Changing a minibinder against an Ecp2-like effector protein, one step at a time

The target is the Ecp2 effector protein-like domain-containing protein from Mycosphaerellaceae.

Target sequence: MQFSTALTALAGLLAYSSIAAASPLAEPQNAGSGNSPSNRCNTRAVTGNQVVKGTAPTWNDCYTLADKFQNEEFFKKSIKVEGNYKKTYGTCGFSITAKAGNFQLGKDDVADLIRSTAGDLGAKSGAYQTGLVPCDTPGTAGGDRGRQTGWTIGNLSAPGPKQG
Starting binder sequence: MTKEESIAALIEMLRKAGVSEEDLRRLRELAAAGKYKKLFDLLMILLQDAEEAGRVDEVTVSQDDEYERMVAVRGGRRVRLTISIKELQ

Structure prediction before any mutation:
């Protein structure tokens, strides 16, 4: 019974999502990027990950913050950032910077980084995680990923070196 | 420019970009009530809608520990709004 019910529900969900997700999703609407307008960073090219021990954020606060980005509570799809950008909800924050200049940041990039980091912090009893991620420069149409950024996610009040 | 002057300039930019009078009225109400978080969030959405439509040239944002800033550009005019994080609470 559980398998039948789960398969039916999964099939229904997949059918709805699959039709919409003939990636490149919005290719007629988003020609030139090769990515969704909500993905302006290569989150598969994250490097330099480091978890710093200390007072952890709550899972709920991190996931709520990620949901706020994904639900466009701060910006639609993506934003052009001048230098630094930071948002916090409760015990969990997201902070990102690029020394070389402005960059683009997608809502789904942020949500993905936050959720992945929340898992890492839970597994390692970490206060925050830092890392590097390449993001688009502001004037590019093709997703150049030319701007290296440093980020910090978690309890931003905890002491220690941070990337963003 | 003062914060109030920058808010007025952004509202005027949105008016010239064809934003509805209902949305402009809402922005003015939020500004008069000092509801700066809601004001900033609504400004961001409306400016981005106008940018996507080609009626605003560029919108950028920055935020550090003390301030959040937005910059909007239309027709060569550049407006920067800075609001303290304490005011955005």
């Amino acid at each position: 019974m559980q398998f039948s019910t789960a398969l039916t529900a999964l099939a229904g969900l997949l059918a709805y999502s699959s039709i919409a997700a003939a990636s490149p999703l919005a290719e007629p609407q988003n020609a030139g990027s090769g990515n969704s307008p909500s993905n302006r960073c290569n989150t598969r090219a994250v490097t330099g990950n480091q978890v710093v021990k200390g007072t952890a954020p709550t899972w709920n606060d991190c996931y709520t913050l990620a949901d706020k980005f994904q639900n466009e509570e701060f910006f639609k799809k993506s934003i052009k950032v001048e230098g630094n950008y930071k948002k916090t909800y409760g015990t969990c924050g997201f902070s990102i910077t690029a020394k070389a200049g402005n960059f683009q940041l997608g809502k789904d990039d942020v949500a993905d980084l936050i959720r992945s980091t929340a898992g890492d912090l839970g597994a390692k009893s970490g206060a925050y995680q830092t890392g590097l991620v390449p993001c688009d420069t502001p004037g590019t149409a093709g997703g150049d990923r030319g701007r290296q950024t440093g980020w910090t996610i978690g309890n931003l009040s905890a002491p220690g070196p941070k990337q963003g | 420019m003062t914060k109030e002057e920058s808010i007025a300039a952004l509202i005027e930019m949105l008016r010239k970009a064809g934003v509805s009078e209902e949305d402009l009225r809402r922005l003015r109400e939020l500004a008069a009530a000092g509801k700066y978080k809601k004001l900033f969030d609504l400004l961001m959405i409306l400016l981005q809608d106008a940018e996507e439509a080609g009626r605003v040239d560029e919108v950028t944002v920055s935020q550090d520990d003390e301030y959040e800033r937005m910059v909007a550009v239309r027709g060569g005019r550049r407006v920067r709004l800075t609001i303290s994080i304490k005011e955005l609470q």

Every verdict on binding here is a computed prediction read from a modelled interface, and the structures are models too; nothing was measured.

The first step is Glu68 to Met, on the binder's second strand. In silico, this change should raise affinity for the target, so it is kept. Glu68 forms a salt bridge with the target's Lys87. Met68 gives that up and packs against the target's Phe74 instead. Nearby, the binder's Lys37 pairs with Glu72 and Phe40 also settles on Phe74, while Gln48 and Glu52 lose contacts with the 76 to 78 stretch. A likely reason for the gain is that a greasy, flexible side chain suits an aromatic ring better than a charged one does.

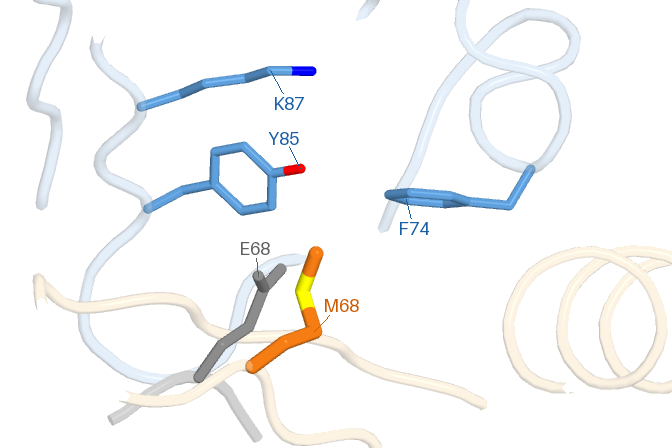
Close-up of Glu68 to Met, with the old side chain in gray, the new one in orange and the target's Phe74, Tyr85 and Lys87 in blue. Throughout, dashed lines are the polar contacts of just the one model drawn; the description keeps to bonds found in a majority of the models.

Next is Gln48 to Glu, on the binder's third helix. Introduced into the best design so far, it is predicted to produce a loss in binding, and it is dropped. Gln48 hydrogen-bonds to the backbone of the target's Phe74. Glu48 bonds to the backbone of Lys76, Lys77 and Ser78 and lies against Lys76, which looks like more contact rather than less. Elsewhere, the Lys37 to Glu72 salt bridge and Phe40's packing on Phe74 disappear. Those losses may matter, but the contacts alone don't settle why the prediction falls.

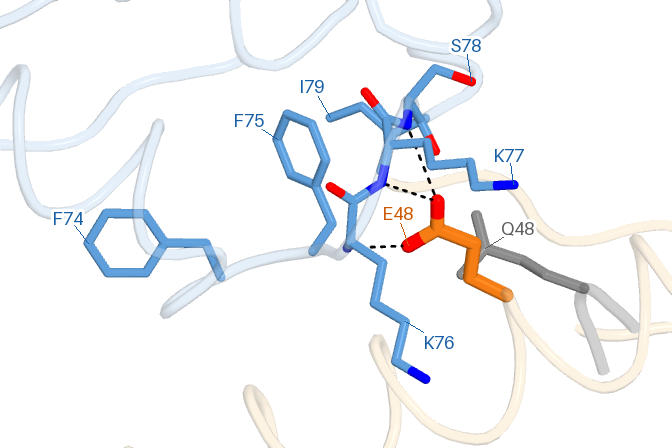
Close-up of Gln48 to Glu, with the target's Phe74, Phe75, Lys76, Lys77, Ser78 and Ile79.

The same position then gets Gln48 to Leu. This substitution is predicted to reduce affinity for the target by a large margin, so the best design so far stands. The hydrogen bond to the backbone of Phe74 is gone, and Leu48 only grazes Lys76, Ser78 and Ile79. The Lys37 and Phe40 contacts vanish here as well. Leucine's side chain cannot hydrogen-bond, which probably explains part of the drop: it leaves the target's backbone without a polar partner.

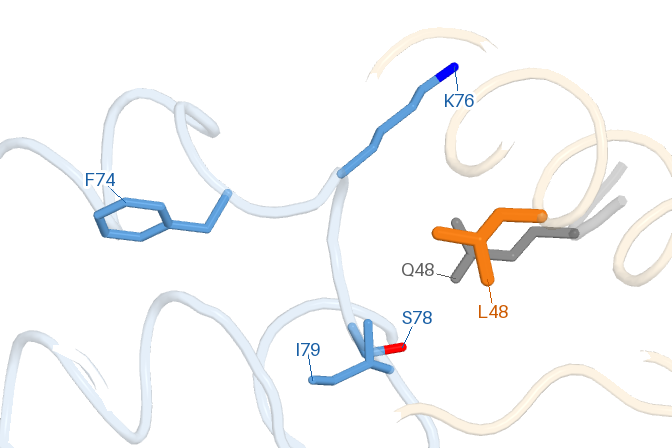
Close-up of Gln48 to Leu, with the target's Phe74, Lys76, Ser78 and Ile79.

Now three changes go in together: Gln48 to Tyr on the third helix, plus Val59 to Phe and Thr60 to Gln on the first strand. Under this trio, the binder's predicted affinity moves sharply downward, and none of it is kept. Beforehand, Gln48 holds the backbone of Phe74, Val59 makes slight contact with Lys80, and Thr60 packs on Lys80 and Glu82 and hydrogen-bonds to Glu82. The model doesn't place the new side chains reliably, so there are no new contacts to interpret. All three add bulk, which may be hard to fit, but the step can't say which one does the harm.

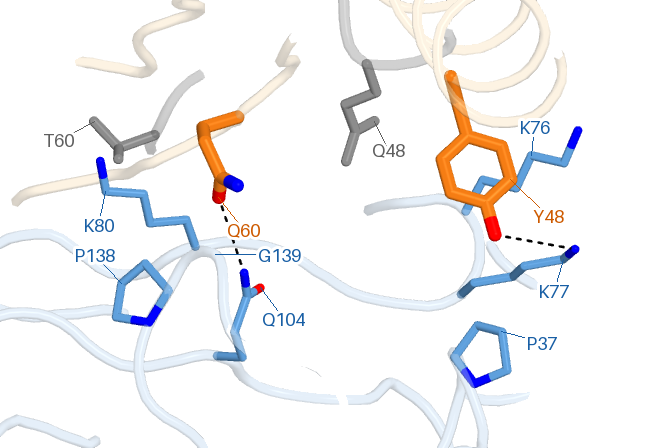
Close-up of Gln48 to Tyr and Thr60 to Gln, with the target's Pro37, Lys76, Lys77, Lys80, Gln104, Pro138 and Gly139.

The next change is Val71 to Arg, on the second strand. According to the structural model, it leaves binding to the target about the same, so the best design so far is unchanged. Val71 hardly meets the target's Glu82, whereas Arg71 forms a salt bridge with it. At the same time the binder's Arg78 loses its own salt bridge with Glu82. One arginine seems to replace another on the same acid, which would fit a flat result.

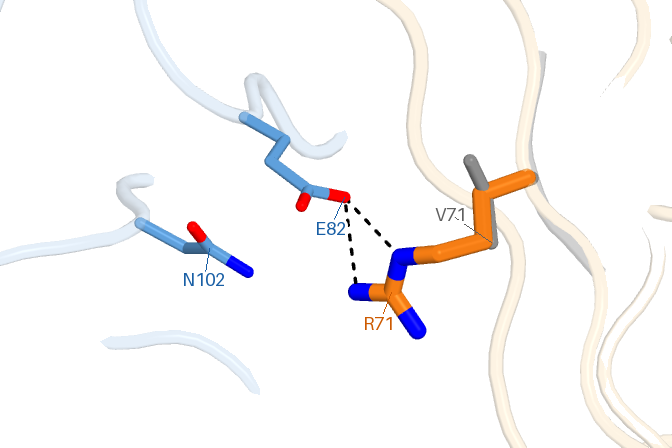
Close-up of Val71 to Arg, with the target's Glu82 and Asn102.

Back on the third helix, the change is Asp49 to His. In silico, it should lower affinity for the target by a large margin, and Asp49 stays. Asp49 forms a salt bridge with the target's Lys76; His49 keeps no lasting contact. Gln48 picks up hydrogen bonds to the backbone of Lys76 and Ser78, yet the prediction still falls. The simplest inference is charge: an acid attracts a lysine, while histidine is neutral or positive and does not.

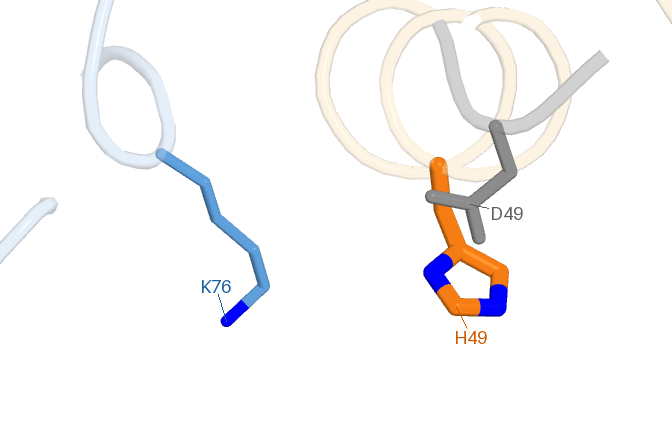
Close-up of Asp49 to His, with the target's Lys76.

Attention shifts to the first strand with Gln63 to Glu. Introduced into the best design so far, it is predicted to produce a loss in binding, so it is not carried on. Gln63 pairs backbone to backbone with the target's Asn84 and Lys86, hydrogen-bonds to Tyr85, and uses its side chain to bond the backbone of Lys86. Glu63 keeps some backbone pairing and adds a salt bridge with Lys87, but loses the bonds to Tyr85 and to the backbone of Lys86. The new charge pair apparently doesn't make up for the lost amide contacts.

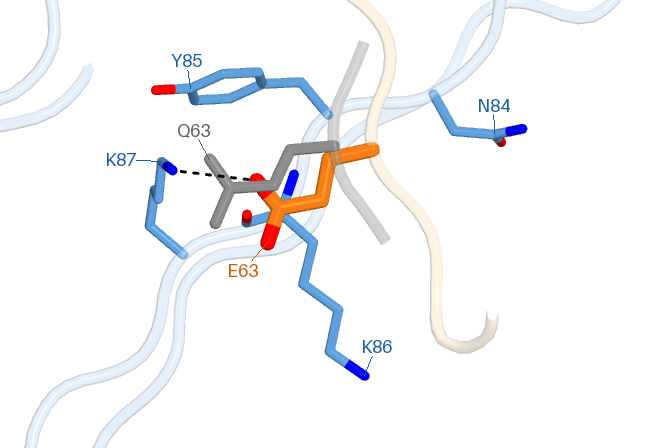
Close-up of Gln63 to Glu, with the target's Asn84, Tyr85, Lys86 and Lys87.

At the same spot comes Gln63 to Asn. This substitution is predicted to enhance affinity for the target, and it is carried forward on top of Met68. Asn63 still pairs with the backbone of Asn84, still packs on Tyr85 and Lys86, and still hydrogen-bonds to the backbone of Lys86, though the bond to Tyr85 is lost. Asparagine has the same amide group on a shorter side chain, so it may do the same job with less flexibility to give up.

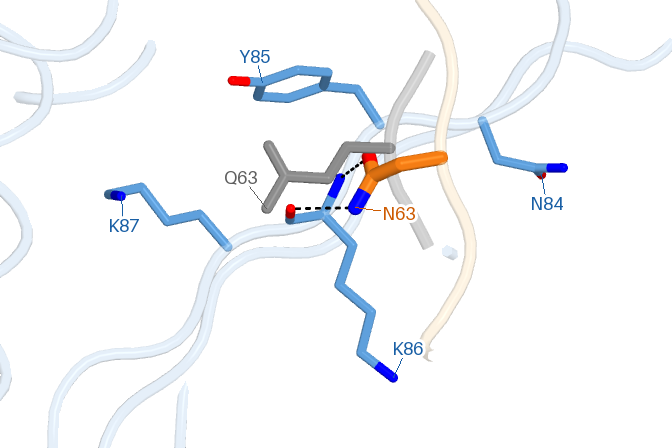
Close-up of Gln63 to Asn, with the target's Asn84, Tyr85, Lys86 and Lys87.

Position 48 comes round again with Gln48 to Ser. Under this change, the predicted affinity of the binder moves downward, and Gln48 stays. In the current design Gln48 packs on Lys76 and hydrogen-bonds to the backbone of Ser78. Ser48 keeps no stable contact with the target. Serine is polar but much shorter, so it probably fails to reach.

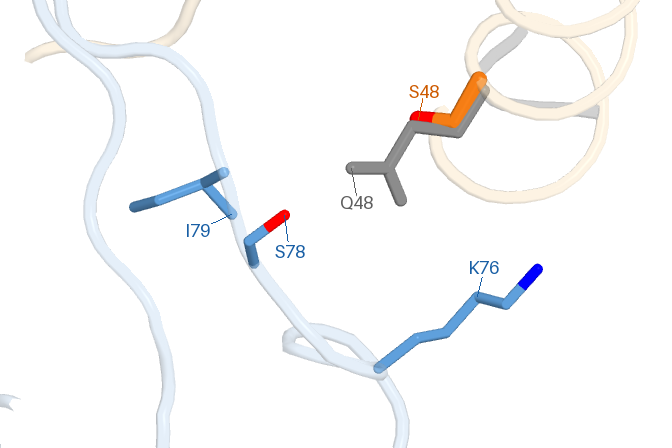
Close-up of Gln48 to Ser, with the target's Lys76, Ser78 and Ile79.

Another trio follows: Asp41 to Gly and Met44 to Pro on the third helix, and Asn63 to Asp on the first strand. According to the structural model, together they decrease binding to the target strongly, and all are dropped. Asp41 had been packing on Phe75, Met44 was at the edge of Ile79, and Asn63 held Asn84, Tyr85 and Lys86. The new side chains have no trustworthy placement, so the contacts explain nothing. Proline is known to disrupt helices and is a reasonable suspect, but the blame can't be assigned from this step.

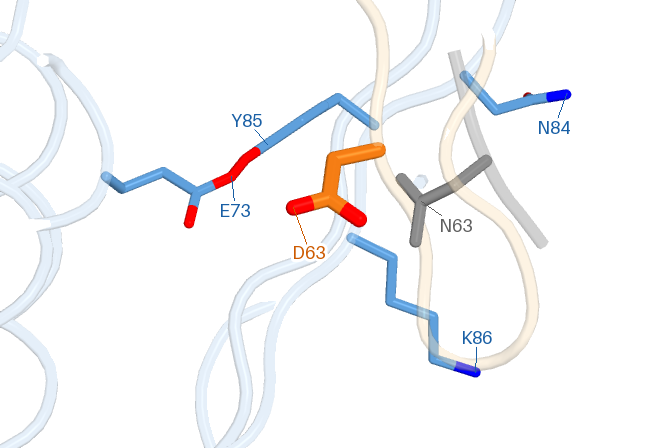
Close-up of Asn63 to Asp, the variant laid onto the earlier design's pose, with the target's Glu73, Asn84, Tyr85 and Lys86.

Three strand changes come next: Val61 to Thr, Asn63 to His and Met68 to Tyr. In silico, the set should lower affinity for the target by a large margin, and it is discarded. Thr61 keeps Val61's packing on Ile79 and Tyr85 and its backbone pairing with Lys80 and Glu82. His63 keeps Asn63's contacts and adds Lys87, and Tyr68 also packs on Lys87. Elsewhere, Thr60 and Arg78 lose their contacts with Glu82. Those losses may contribute, but the changed positions themselves look well occupied, so the size of the drop isn't really explained.

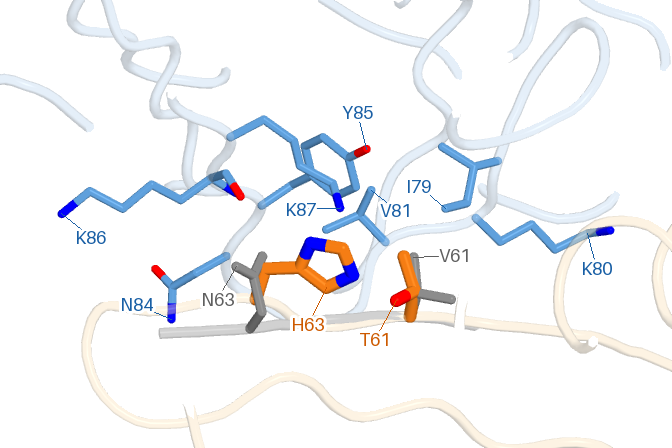
Close-up of Val61 to Thr and Asn63 to His, with the target's Ile79, Lys80, Val81, Asn84, Tyr85, Lys86 and Lys87.

Then Glu52 to Gln, on the third helix. Introduced into the best design so far, it is predicted to produce a large loss in binding, so Glu52 remains. Oddly, Glu52 has no lasting target contact in this model, and Gln52 just brushes Lys77. The contacts therefore don't account for the result. A cautious guess is that the negative charge helps near so many lysines even without a defined salt bridge.

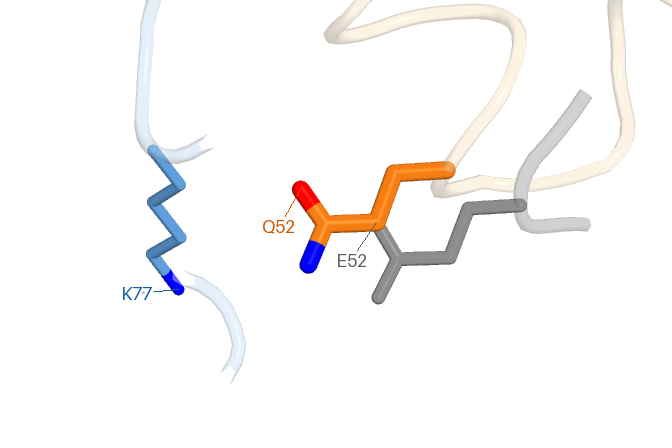
Close-up of Glu52 to Gln, with the target's Lys77.

Val61 to Thr now appears by itself. The substitution is predicted to reduce affinity for the target, a plain loss rather than a large one, and it is not kept. The position's own contacts are the same before and after: packing on Ile79 and Tyr85, and backbone pairing with Lys80 and Glu82. Threonine is close to valine in size but carries a hydroxyl, which may be less welcome against greasy neighbours. So this change is unfavourable alone, and the earlier trio's larger drop suggests its other members added to it.

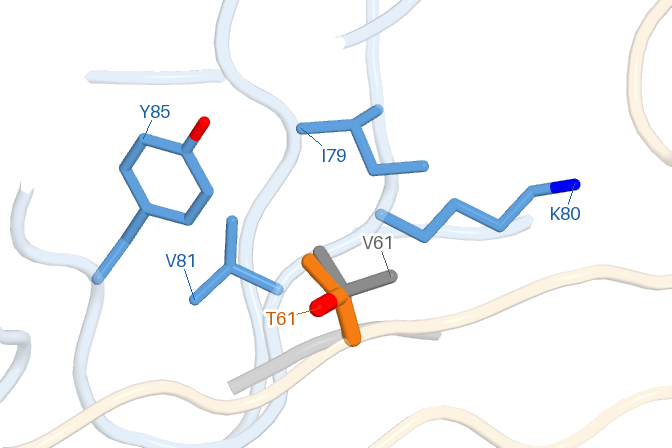
Close-up of Val61 to Thr, with the target's Ile79, Lys80, Val81 and Tyr85.

On the same strand, the change is Glu58 to Lys. Under it, the binder's predicted affinity moves sharply downward, and Glu58 is retained. Glu58 sits at the margin, lightly touching Lys80, Asn102 and Pro138, and Lys58 holds none of them steadily. Asp41 gains a salt bridge with Lys87, but that doesn't rescue the prediction. Putting a positive charge near the target's Lys80 likely causes repulsion where there had been mild attraction.

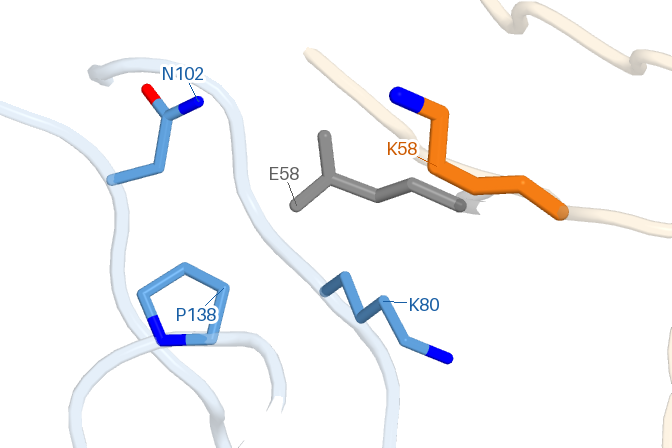
Close-up of Glu58 to Lys, with the target's Lys80, Asn102 and Pro138.

Finally, Leu47 to Phe and Gln48 to Ser on the third helix are combined with Tyr67 to Ala on the second strand. According to the structural model, the trio increases binding to the target, and it becomes the best design so far. Neither position 47 nor position 67 has a lasting target contact before or after. Ser48 now hydrogen-bonds to the backbone of Lys76. Asp41 gains a salt bridge with Lys87, and Asp49 and Glu52 pack on Lys76 and Lys77, while Thr60 loses Lys80 and Glu82. Since Gln48 to Ser alone was predicted to hurt, the benefit must depend on its companions, perhaps by shifting how the helix sits, but which one matters is unresolved.

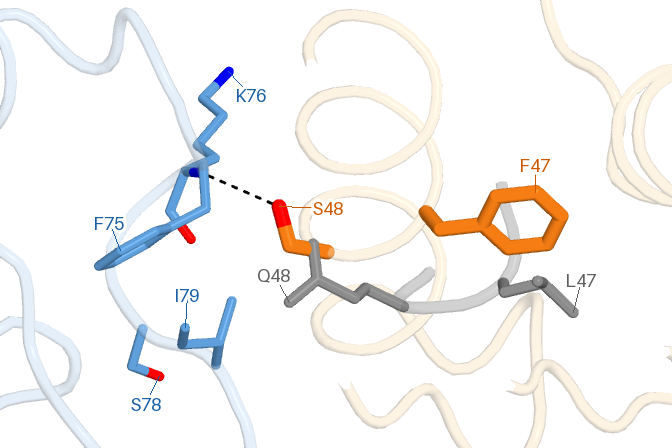
Close-up of Gln48 to Ser and Leu47 to Phe, with the target's Phe75, Lys76, Ser78 and Ile79.

That last design is the overall best, and is predicted to bind far better than the start. It carries Phe47, Ser48, Asn63, Ala67 and Met68.

Final binder sequence: MTKEESIAALIEMLRKAGVSEEDLRRLRELAAAGKYKKLFDLLMILFSDAEEAGRVDEVTVSNDDEAMRMVAVRGGRRVRLTISIKELQ

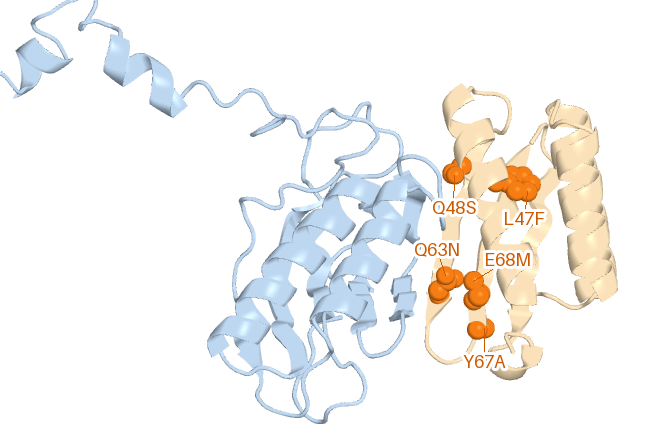
The whole final complex, with the target in pale blue, the binder in pale orange and the side chains that differ from the start as orange spheres.

So what does this target want, as far as the predictions go? Mostly acids facing its lysines. In the final model, the binder's Asp41, Asp49, Glu51, Glu52 and Asp65 pair with the target's Lys87, Lys76, Lys80, Lys77 and Lys86. Removing the charge at 49 or 52, or reversing it at 58, is predicted to cost a lot; 41 was only changed within a trio, and 51 and 65 were never tested. More acid isn't automatically better, though: Glu is disfavoured at 48 and 63, and Met is preferred to Glu at 68.

The first strand needs to keep its backbone pairing. Position 61 favours a greasy Val over Thr, and 63 favours the short amide of Asn over Gln, with Gln over Glu. Asp and His at 63 were seen only in losing combinations, so they remain open. Position 48 favours a polar side chain that can reach the target's backbone. Leu does badly there, and Ser looks good only alongside the changes at 47 and 67. Position 71 seems indifferent between Val and Arg.

The things to avoid are positive charge facing the lysines, loss of the helix acids, and, more tentatively, bulky swaps around 48, 59 and 60 or a proline in the third helix, since those were only tried in groups.